# Designing a minibinder for 6-carboxy-5,6,7,8-tetrahydropterin synthase

The target is 6-carboxy-5,6,7,8-tetrahydropterin synthase from unclassified Gemmatimonadota.

Target sequence: MGYLTRVVEFTATHRFPDQPEFAGATKDHSHRYRCLVTIKGAFDPARRGVMSLKAFDALLEREIVARFDGRHINEDIAAFAAGSWLATGEALAVYVWDRIVAAGLPQGVALHGVRIEESPHLYSEYYGER

Starting binder: GTLRYDVPVDDAETASPELARAFRRFGITVDDARLLQGPVATFDVAPDSLRISDERTILELRAD

Computed backbone of the complex, before any changes:
């Protein structure tokens, strides 16, 4: 079994509702997010891996970087703009998971996990439990 | 547990007997490790796994 993780980065702005439990985070602020996506499958010597790195990078660029980079999460991303989801690292991880599943992976390749890092020491992980 | 080697990918098979055995066990070569972006990678060898990583990529092979 092979596990392949690829890292992409984007800069995005968010805020939390103006409520006491969110004090210090209710104004617009930005992070340089790191998004780590792990897929799993058999290591295929003919493909030289779990999945083509070029194809994997293209999927991650389209589904993650192009959607978030330079954007305001609460204003520009429909799932968050409707007020349904707080723009937390946990919610971003679930959102990214859902985008990758909807886009589809090659036969024999499954999504294992998504990790969103807001800083080197602040992260959230989602492994598809629901 | 885990033995760690931070070495140029081209030197990985000669870096230690333990790393060479891990390459043979998982049926991989230095060319497979070059799928990573950088010329230097971290190799973590454990009894049932080989993990190869750089700043953007982690490949982990696990035995059944």
């Amino acid at each position: 079994m092979g596990y392949l993780t690829r890292v992409v980065e984007f800069t995005a702005t968010h805020r939390f509702p103006d409520q006491p439990e969110f004090a210090g985070a209710t104004k617009d602020h930005s992070h340089r997010y790191r998004c780590l996506v792990t897929i799993k499958g058999a290591f295929d010597p003919a493909r030289r891996g779990v999945m083509s790195l070029k194809a994997f990078d293209a999927l991650l660029e389209r589904e993650i970087v192009a959607r978030f980079d330079g954007r305001h999460i609460n204003e520009d991303i429909a799932a968050f703009a409707a007020g349904s989801w707080l723009a937390t690292g946990e919610a971003l991880a679930v959102y990214v998971w859902d985008r990758i599943v909807a886009a589809g992976l090659p036969q024999g390749v499954a999504l294992h996990g998504v990790r969103i890092e807001e800083s080197p020491h602040l992260y959230s992980e989602y492994y598809g439990e629901r | 547990g885990t033995l760690r080697y931070d070495v140029p990918v081209d030197d990985a098979e000669t870096a230690s007997p333990e790393l060479a055995r891990a390459f043979r066990r998982f049926g991989i070569t230095v060319d497979d490790a070059r799928l990573l972006q950088g010329p230097v990678a971290t190799f973590d060898v454990a009894p049932d796994s080989l993990r190869i990583s750089d700043e953007r990529t982690i490949l982990e092979l696990r035995a059944d």

However plausible they seem, all structures and binding effects here are computed predictions, not measurements.

## 1. Arg56 and Leu59

Problem: In the starting binder, the first reference, Arg56 hydrogen-bonds to the backbone of target Val7 near the like-charged Arg6, and Leu59 rests against target Phe43. Is predicted binding gained or reduced with valine in place of Arg56 and alanine in place of Leu59?

Solution: Reduced, so the reference stands. Val56 keeps only the backbone-to-backbone bond, and Ala59 just grazes target Tyr3 and Leu4. Losing the Phe43 contact may outweigh any relief from charge repulsion, though the swaps are not separated here.

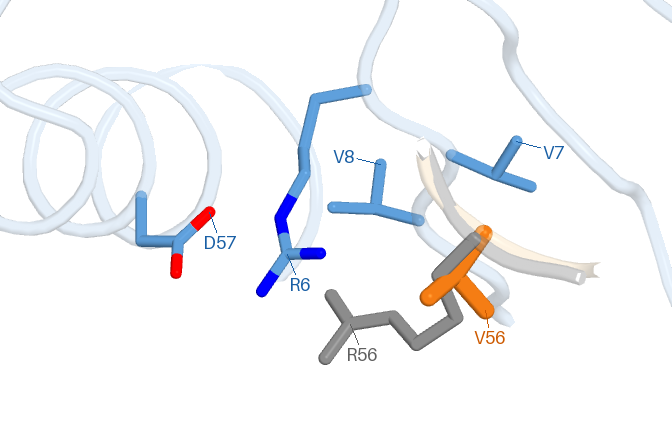
Valine (orange) in place of Arg56 (gray), with target Arg6, Val7, Val8 and Asp57 in blue. Throughout, dashed lines are the polar contacts of just the one model drawn; a bond that most other predictions lack is treated as absent in the text.

## 2. Glu55

Problem: Binder Glu55, in a loop, only brushes target Val7 and Arg34. With isoleucine in its place, would you expect a stronger or weaker binder?

Solution: Much weaker, by prediction, and the swap is dropped. The variant cannot be placed reliably on the target. The old contacts are too faint to explain this, but the loop may need a polar or acidic residue.

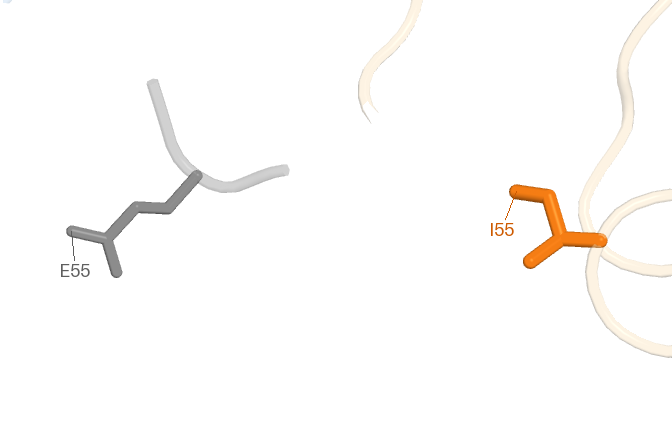
Isoleucine in place of Glu55, with the variant laid onto the reference's pose.

## 3. Leu35 and Ile58

Problem: The binder's helical Leu35 lies against target Arg48, while its strand residue Ile58 meets target Thr5 through both packing and a backbone bond. Are phenylalanine in place of Leu35 and asparagine in place of Ile58 likely to hurt the interaction?

Solution: Yes, they are predicted to hurt it, and neither is kept. Phe35 meets target Leu53 instead, and binder Leu59 picks up target Leu4. Asn58 retains the backbone bond but loses the packing. Either lost contact could be responsible.

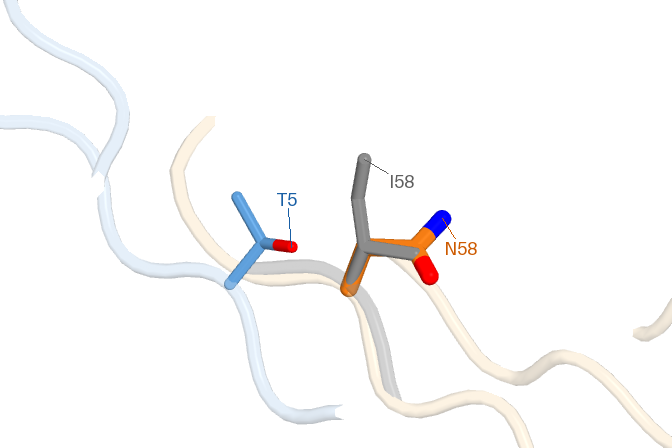
Asparagine in place of Ile58, beside target Thr5.

## 4. Asp64

Problem: Asp64, the binder's last residue, has no stable contact with the target. Is the variant with glutamate in its place predicted to bind more tightly than the reference?

Solution: No, about as tightly, so Asp64 stays. Glu64 finds no lasting partner either, and a slightly longer acid at the chain's end probably changes little.

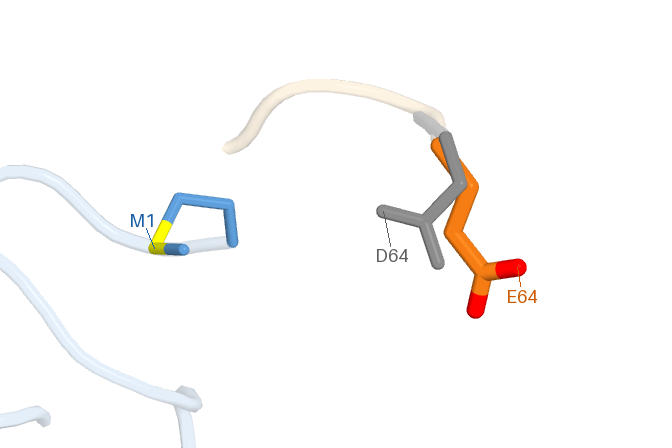
Glutamate in place of Asp64, with target Met1.

## 5. Leu59 and Leu61

Problem: These two leucines on the binder's strand both press against target Phe43. Is modelled binding gained or reduced with isoleucine in place of Leu59 and phenylalanine in place of Leu61?

Solution: Reduced, and both leucines stay. Phe61 still reaches Phe43, but Ile59 only skims target Tyr3 and Leu4, and binder Ile28 and Asp32 lose Phe43 too. Both swaps preserve hydrophobicity, which suggests that shape matters in this cluster.

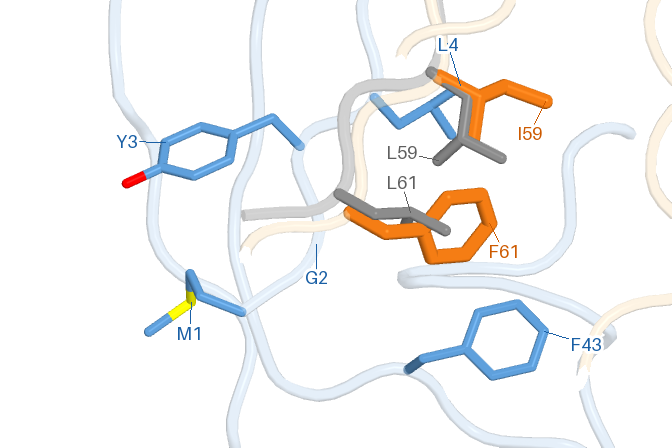
Isoleucine in place of Leu59 and phenylalanine in place of Leu61, with target Met1 through Leu4 and Phe43.

## 6. Leu61

Problem: If tyrosine were put in place of binder Leu61, which touches target Phe43, would you expect a stronger or weaker binder?

Solution: Weaker, as computed, so the swap is set aside. Tyr61 still contacts Phe43, but binder Asp32 no longer does. The same loss accompanies phenylalanine here, so an aromatic ring may crowd the cluster.

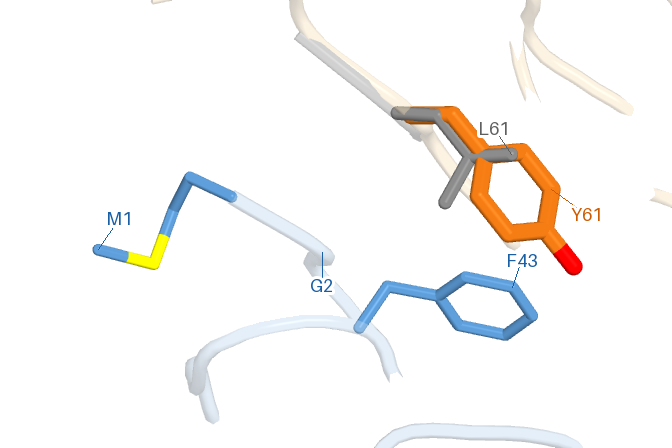
Tyrosine in place of Leu61, with target Met1, Gly2 and Phe43.

## 7. Leu59

Problem: Binder Leu59 touches target Phe43 and lies between two residues that bond to the target's backbone. Could you say whether proline in its place is likely to hurt the interaction?

Solution: Yes, it is predicted to hurt it badly, and Leu59 stays. No dependable bound arrangement emerges. Proline lacks a backbone amide hydrogen and restricts the chain's angles, so it probably distorts the strand that pairs with the target.

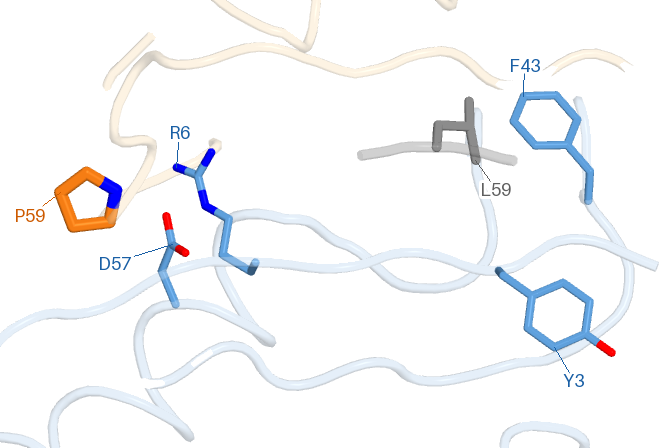
Proline in place of Leu59, laid onto the reference's pose, with target Tyr3, Arg6, Phe43 and Asp57.

## 8. Gln37

Problem: Gln37, in a binder loop, leans on target Arg6. Is the variant with aspartate in its place expected to bind more tightly than the reference?

Solution: No, about equally, and it is not kept. Asp37 forms a salt bridge with Arg6, and binder Arg56 gains one with target Asp57. Such ion pairs may only just repay the cost of drawing charges away from water.

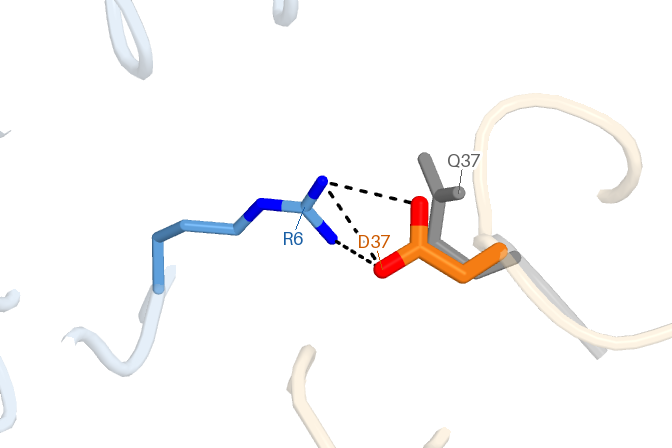
Aspartate in place of Gln37, beside target Arg6.

## 9. Gln37

Problem: Is predicted binding gained or reduced with isoleucine in place of binder Gln37, the loop residue lying against target Arg6?

Solution: Gained, and this variant becomes the reference. Ile37 has no persistent target contact, so contacts do not explain the gain. A hydrophobic side chain might help the binder's own loop settle.

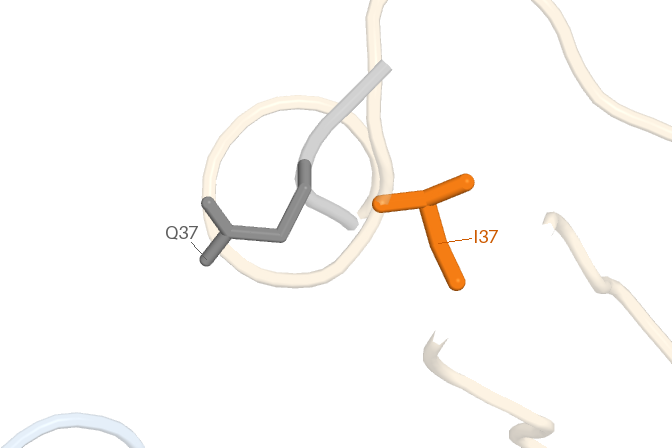
Isoleucine in place of Gln37, with the old binder laid onto the new pose.

## 10. Arg56

Problem: Binder Arg56 now lies against the like-charged target Arg6, bonds to the backbone of target Val7 and forms a salt bridge with target Asp57. With isoleucine in its place, would you expect a stronger or weaker binder?

Solution: Neither; the prediction is comparable, and Arg56 stays. Ile56 keeps the backbone pairing and nestles against Val7, while binder Thr57 gains packing with Arg6. New packing and less repulsion may offset the lost polar contacts.

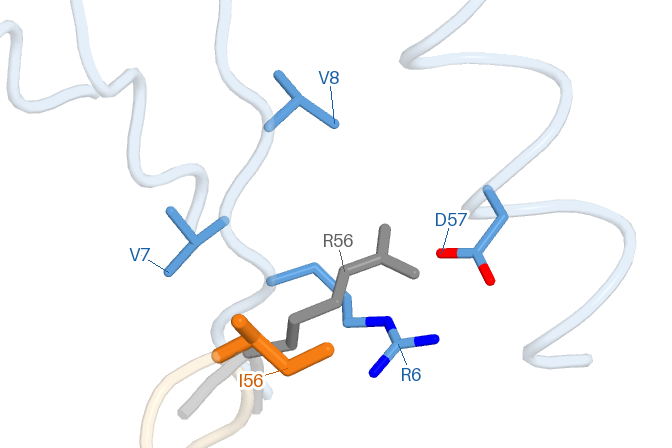
Isoleucine in place of Arg56, with target Arg6, Val7, Val8 and Asp57.

## 11. Ile28 and Asp64

Problem: The binder's loop residue Ile28 sits against target Phe43, and its Asp64 grazes target Met1. Are tryptophan in place of Ile28 and glutamate in place of Asp64 likely to hurt the interaction?

Solution: Yes, the modelled interaction suffers, and both are dropped. Trp28 holds on to Phe43 and Glu64 bonds to the Met1 backbone, but binder Asp32 shifts its packing from Phe43 to target Arg48. Since Glu64 alone is neutral in variant 4, the bulky tryptophan is the likelier cause.

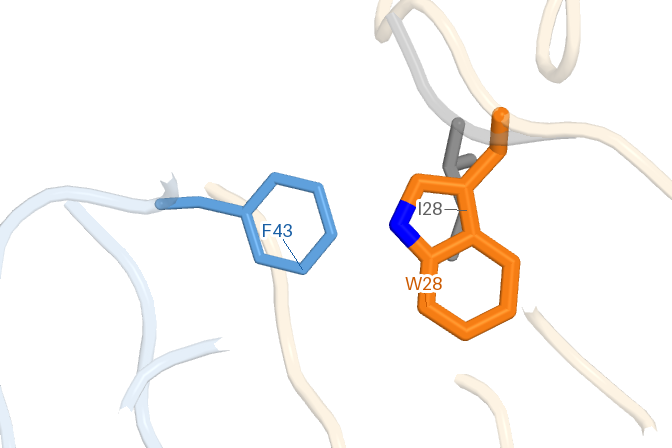
Tryptophan in place of Ile28, beside target Phe43.

## 12. Leu35

Problem: Binder Leu35 rests on target Arg48. Is the variant with glutamate in its place predicted to bind more tightly than the reference?

Solution: No, about as tightly, so the reference is unchanged. Glu35 makes a salt bridge with Arg48, while binder Asp32 slips off target Phe43. The gain and loss may cancel.

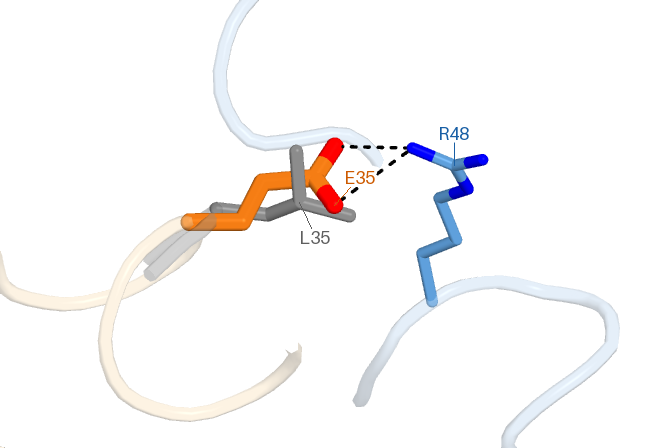
Glutamate in place of Leu35, beside target Arg48.

## 13. Ile37

Problem: Binder Ile37 has no regular partner on the target. Is computed binding gained or reduced with phenylalanine in its place?

Solution: Gained, and Phe37 joins the reference. It makes no lasting target contact either, so the benefit again appears indirect. Both hydrophobic swaps here help where aspartate does not, perhaps through an effect on the binder's own structure.

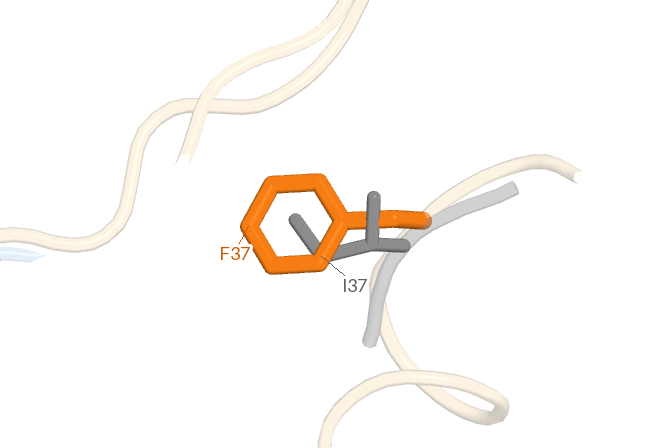
Phenylalanine in place of Ile37, with no target residue near enough to draw.

## 14. Leu3 and Leu35

Problem: Leu3, on the binder's first strand, has no stable target contact, while binder Leu35 touches target Arg48. With lysine in place of Leu3 and glutamate in place of Leu35, would you expect a stronger or weaker binder?

Solution: Stronger, by prediction, and both swaps enter the reference. Lys3 has no consistent target partner, and Glu35 lies along Arg48, this time without a salt bridge. Glu35 alone is neutral on an earlier reference, which points to Lys3 or the combination, but the contacts offer no explanation.

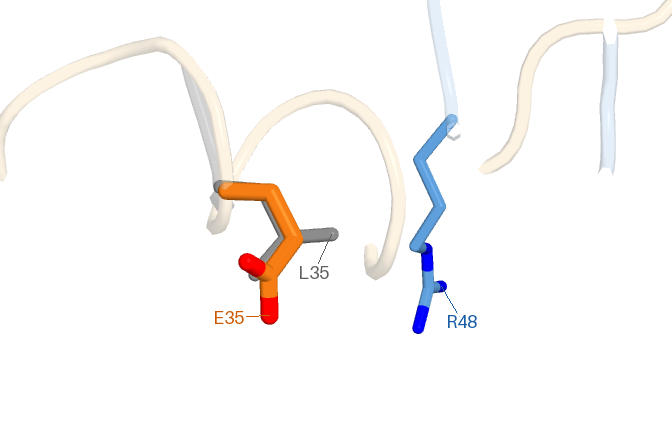
Glutamate in place of Leu35, with target Arg48.

## 15. Leu61

Problem: Binder Leu61 belongs to the cluster around target Phe43. Could you say whether alanine in its place is likely to hurt the interaction?

Solution: Yes, it is predicted to, so Leu61 stays. Ala61 loses Phe43 and merely brushes target Met1. Alanine seems too short and the aromatic rings too bulky, leaving leucine the best fit among those tried.

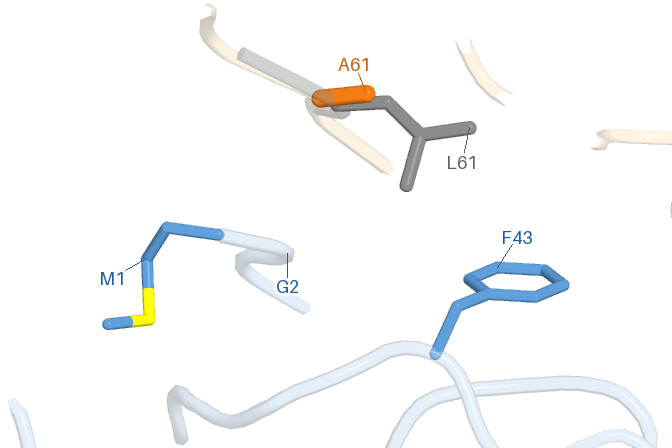
Alanine in place of Leu61, with target Met1, Gly2 and Phe43.

## 16. Glu55

Problem: Binder Glu55 makes only glancing contact with target Val7 and Arg34. Is the variant with aspartate in its place expected to bind more tightly than the reference?

Solution: No, much the same, and Glu55 stays. Asp55 skims the same two residues. Set against the isoleucine result, this suggests that charge or polarity matters more here than length.

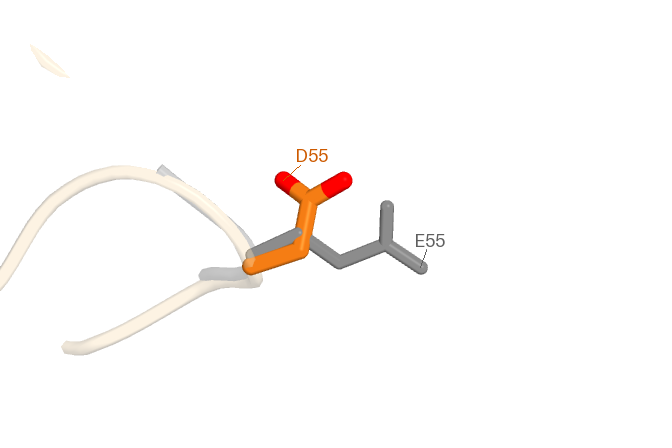
Aspartate in place of Glu55, with no target residue near enough to draw.

## 17. Ile28 and Asp64

Problem: Binder Ile28 presses on target Phe43, and binder Asp64 lightly touches target Met1. Is predicted binding gained or reduced with arginine in place of Ile28 and serine in place of Asp64?

Solution: Reduced, and neither is kept. Arg28 still meets Phe43, while Ser64 has no lasting contact. Binder Arg56 settles against target Arg6, and binder Leu59 loses the packing it has with target Leu4 in the reference. A charge may suit the Phe43 cluster poorly, though neither swap is tested alone.

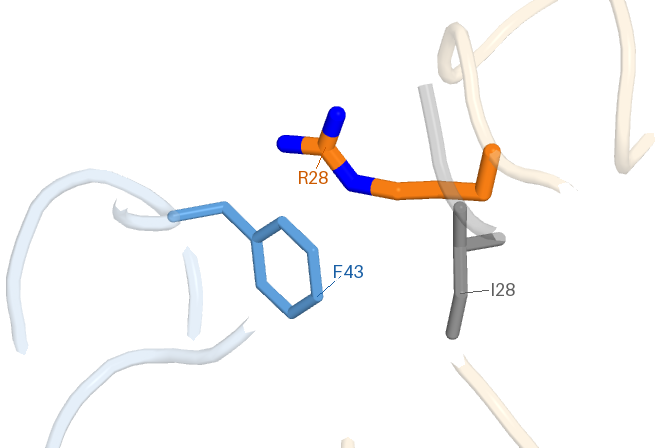
Arginine in place of Ile28, beside target Phe43.

## 18. Glu60

Problem: Glu60, on the binder's pairing strand, bonds backbone to backbone with target Tyr3. With isoleucine in its place, would you expect a stronger or weaker binder?

Solution: Neither; modelled binding is comparable, and Glu60 stays. Ile60 makes the same bond, which probably depends little on the side chain as long as the strand keeps its shape.

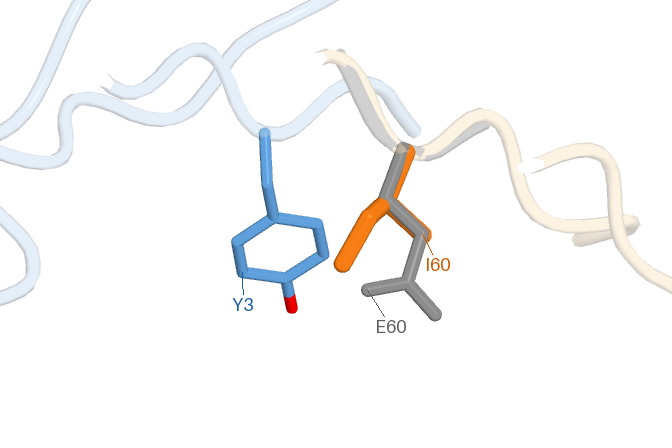
Isoleucine in place of Glu60, beside target Tyr3.

## What the target wants

The best design is variant 14, with lysine in place of Leu3, glutamate in place of Leu35 and phenylalanine in place of Gln37. It is predicted to bind far better than the start, and its interface is modelled with confidence.

Final binder: GTKRYDVPVDDAETASPELARAFRRFGITVDDARELFGPVATFDVAPDSLRISDERTILELRAD

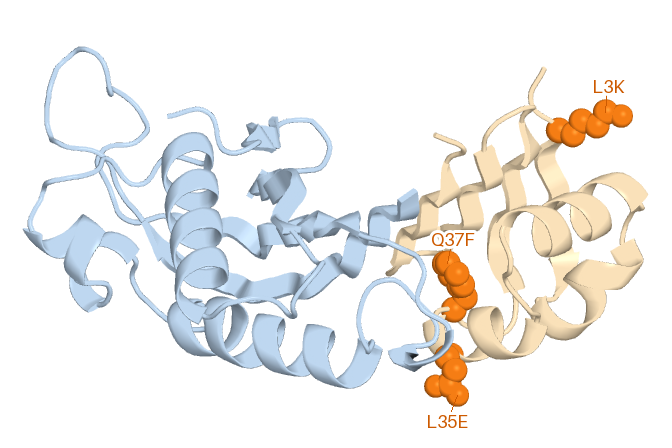
The final complex, with the target pale blue, the binder pale orange and the side chains that differ from the start as orange spheres.

The predictions favor a binder that lays a strand alongside the target's first strand. Binder residues 56, 58, 60 and 62 make backbone bonds with target Val7, Thr5, Tyr3 and Met1, respectively. Positions 56 and 60 both tolerate isoleucine. Among the binder's side chains, Ile58 rests on target Thr5, Arg62 rests on target Tyr3, and Thr57 lies where it hydrogen-bonds with target Arg6.

They also favor medium-sized aliphatic side chains around target Phe43, supplied by binder Ile28, Leu59 and Leu61. From the neighboring binder helix, Asp32 touches Phe43 and forms a salt bridge with target Arg48, leucine or glutamate at 35 lies against that arginine, and Leu36 meets target Leu53. Away from the main contacts, the preference is for an acid at binder position 55, a hydrophobic residue at 37 (phenylalanine is the best tried), and Lys3 together with Glu35.

The predictions argue against proline at binder position 59, isoleucine at 55, and shrinking, enlarging or adding charge to the aliphatic residues around Phe43, although some of that last evidence comes from paired swaps. Extra salt bridges to target Arg6 or Arg48 bring no predicted gain on their own.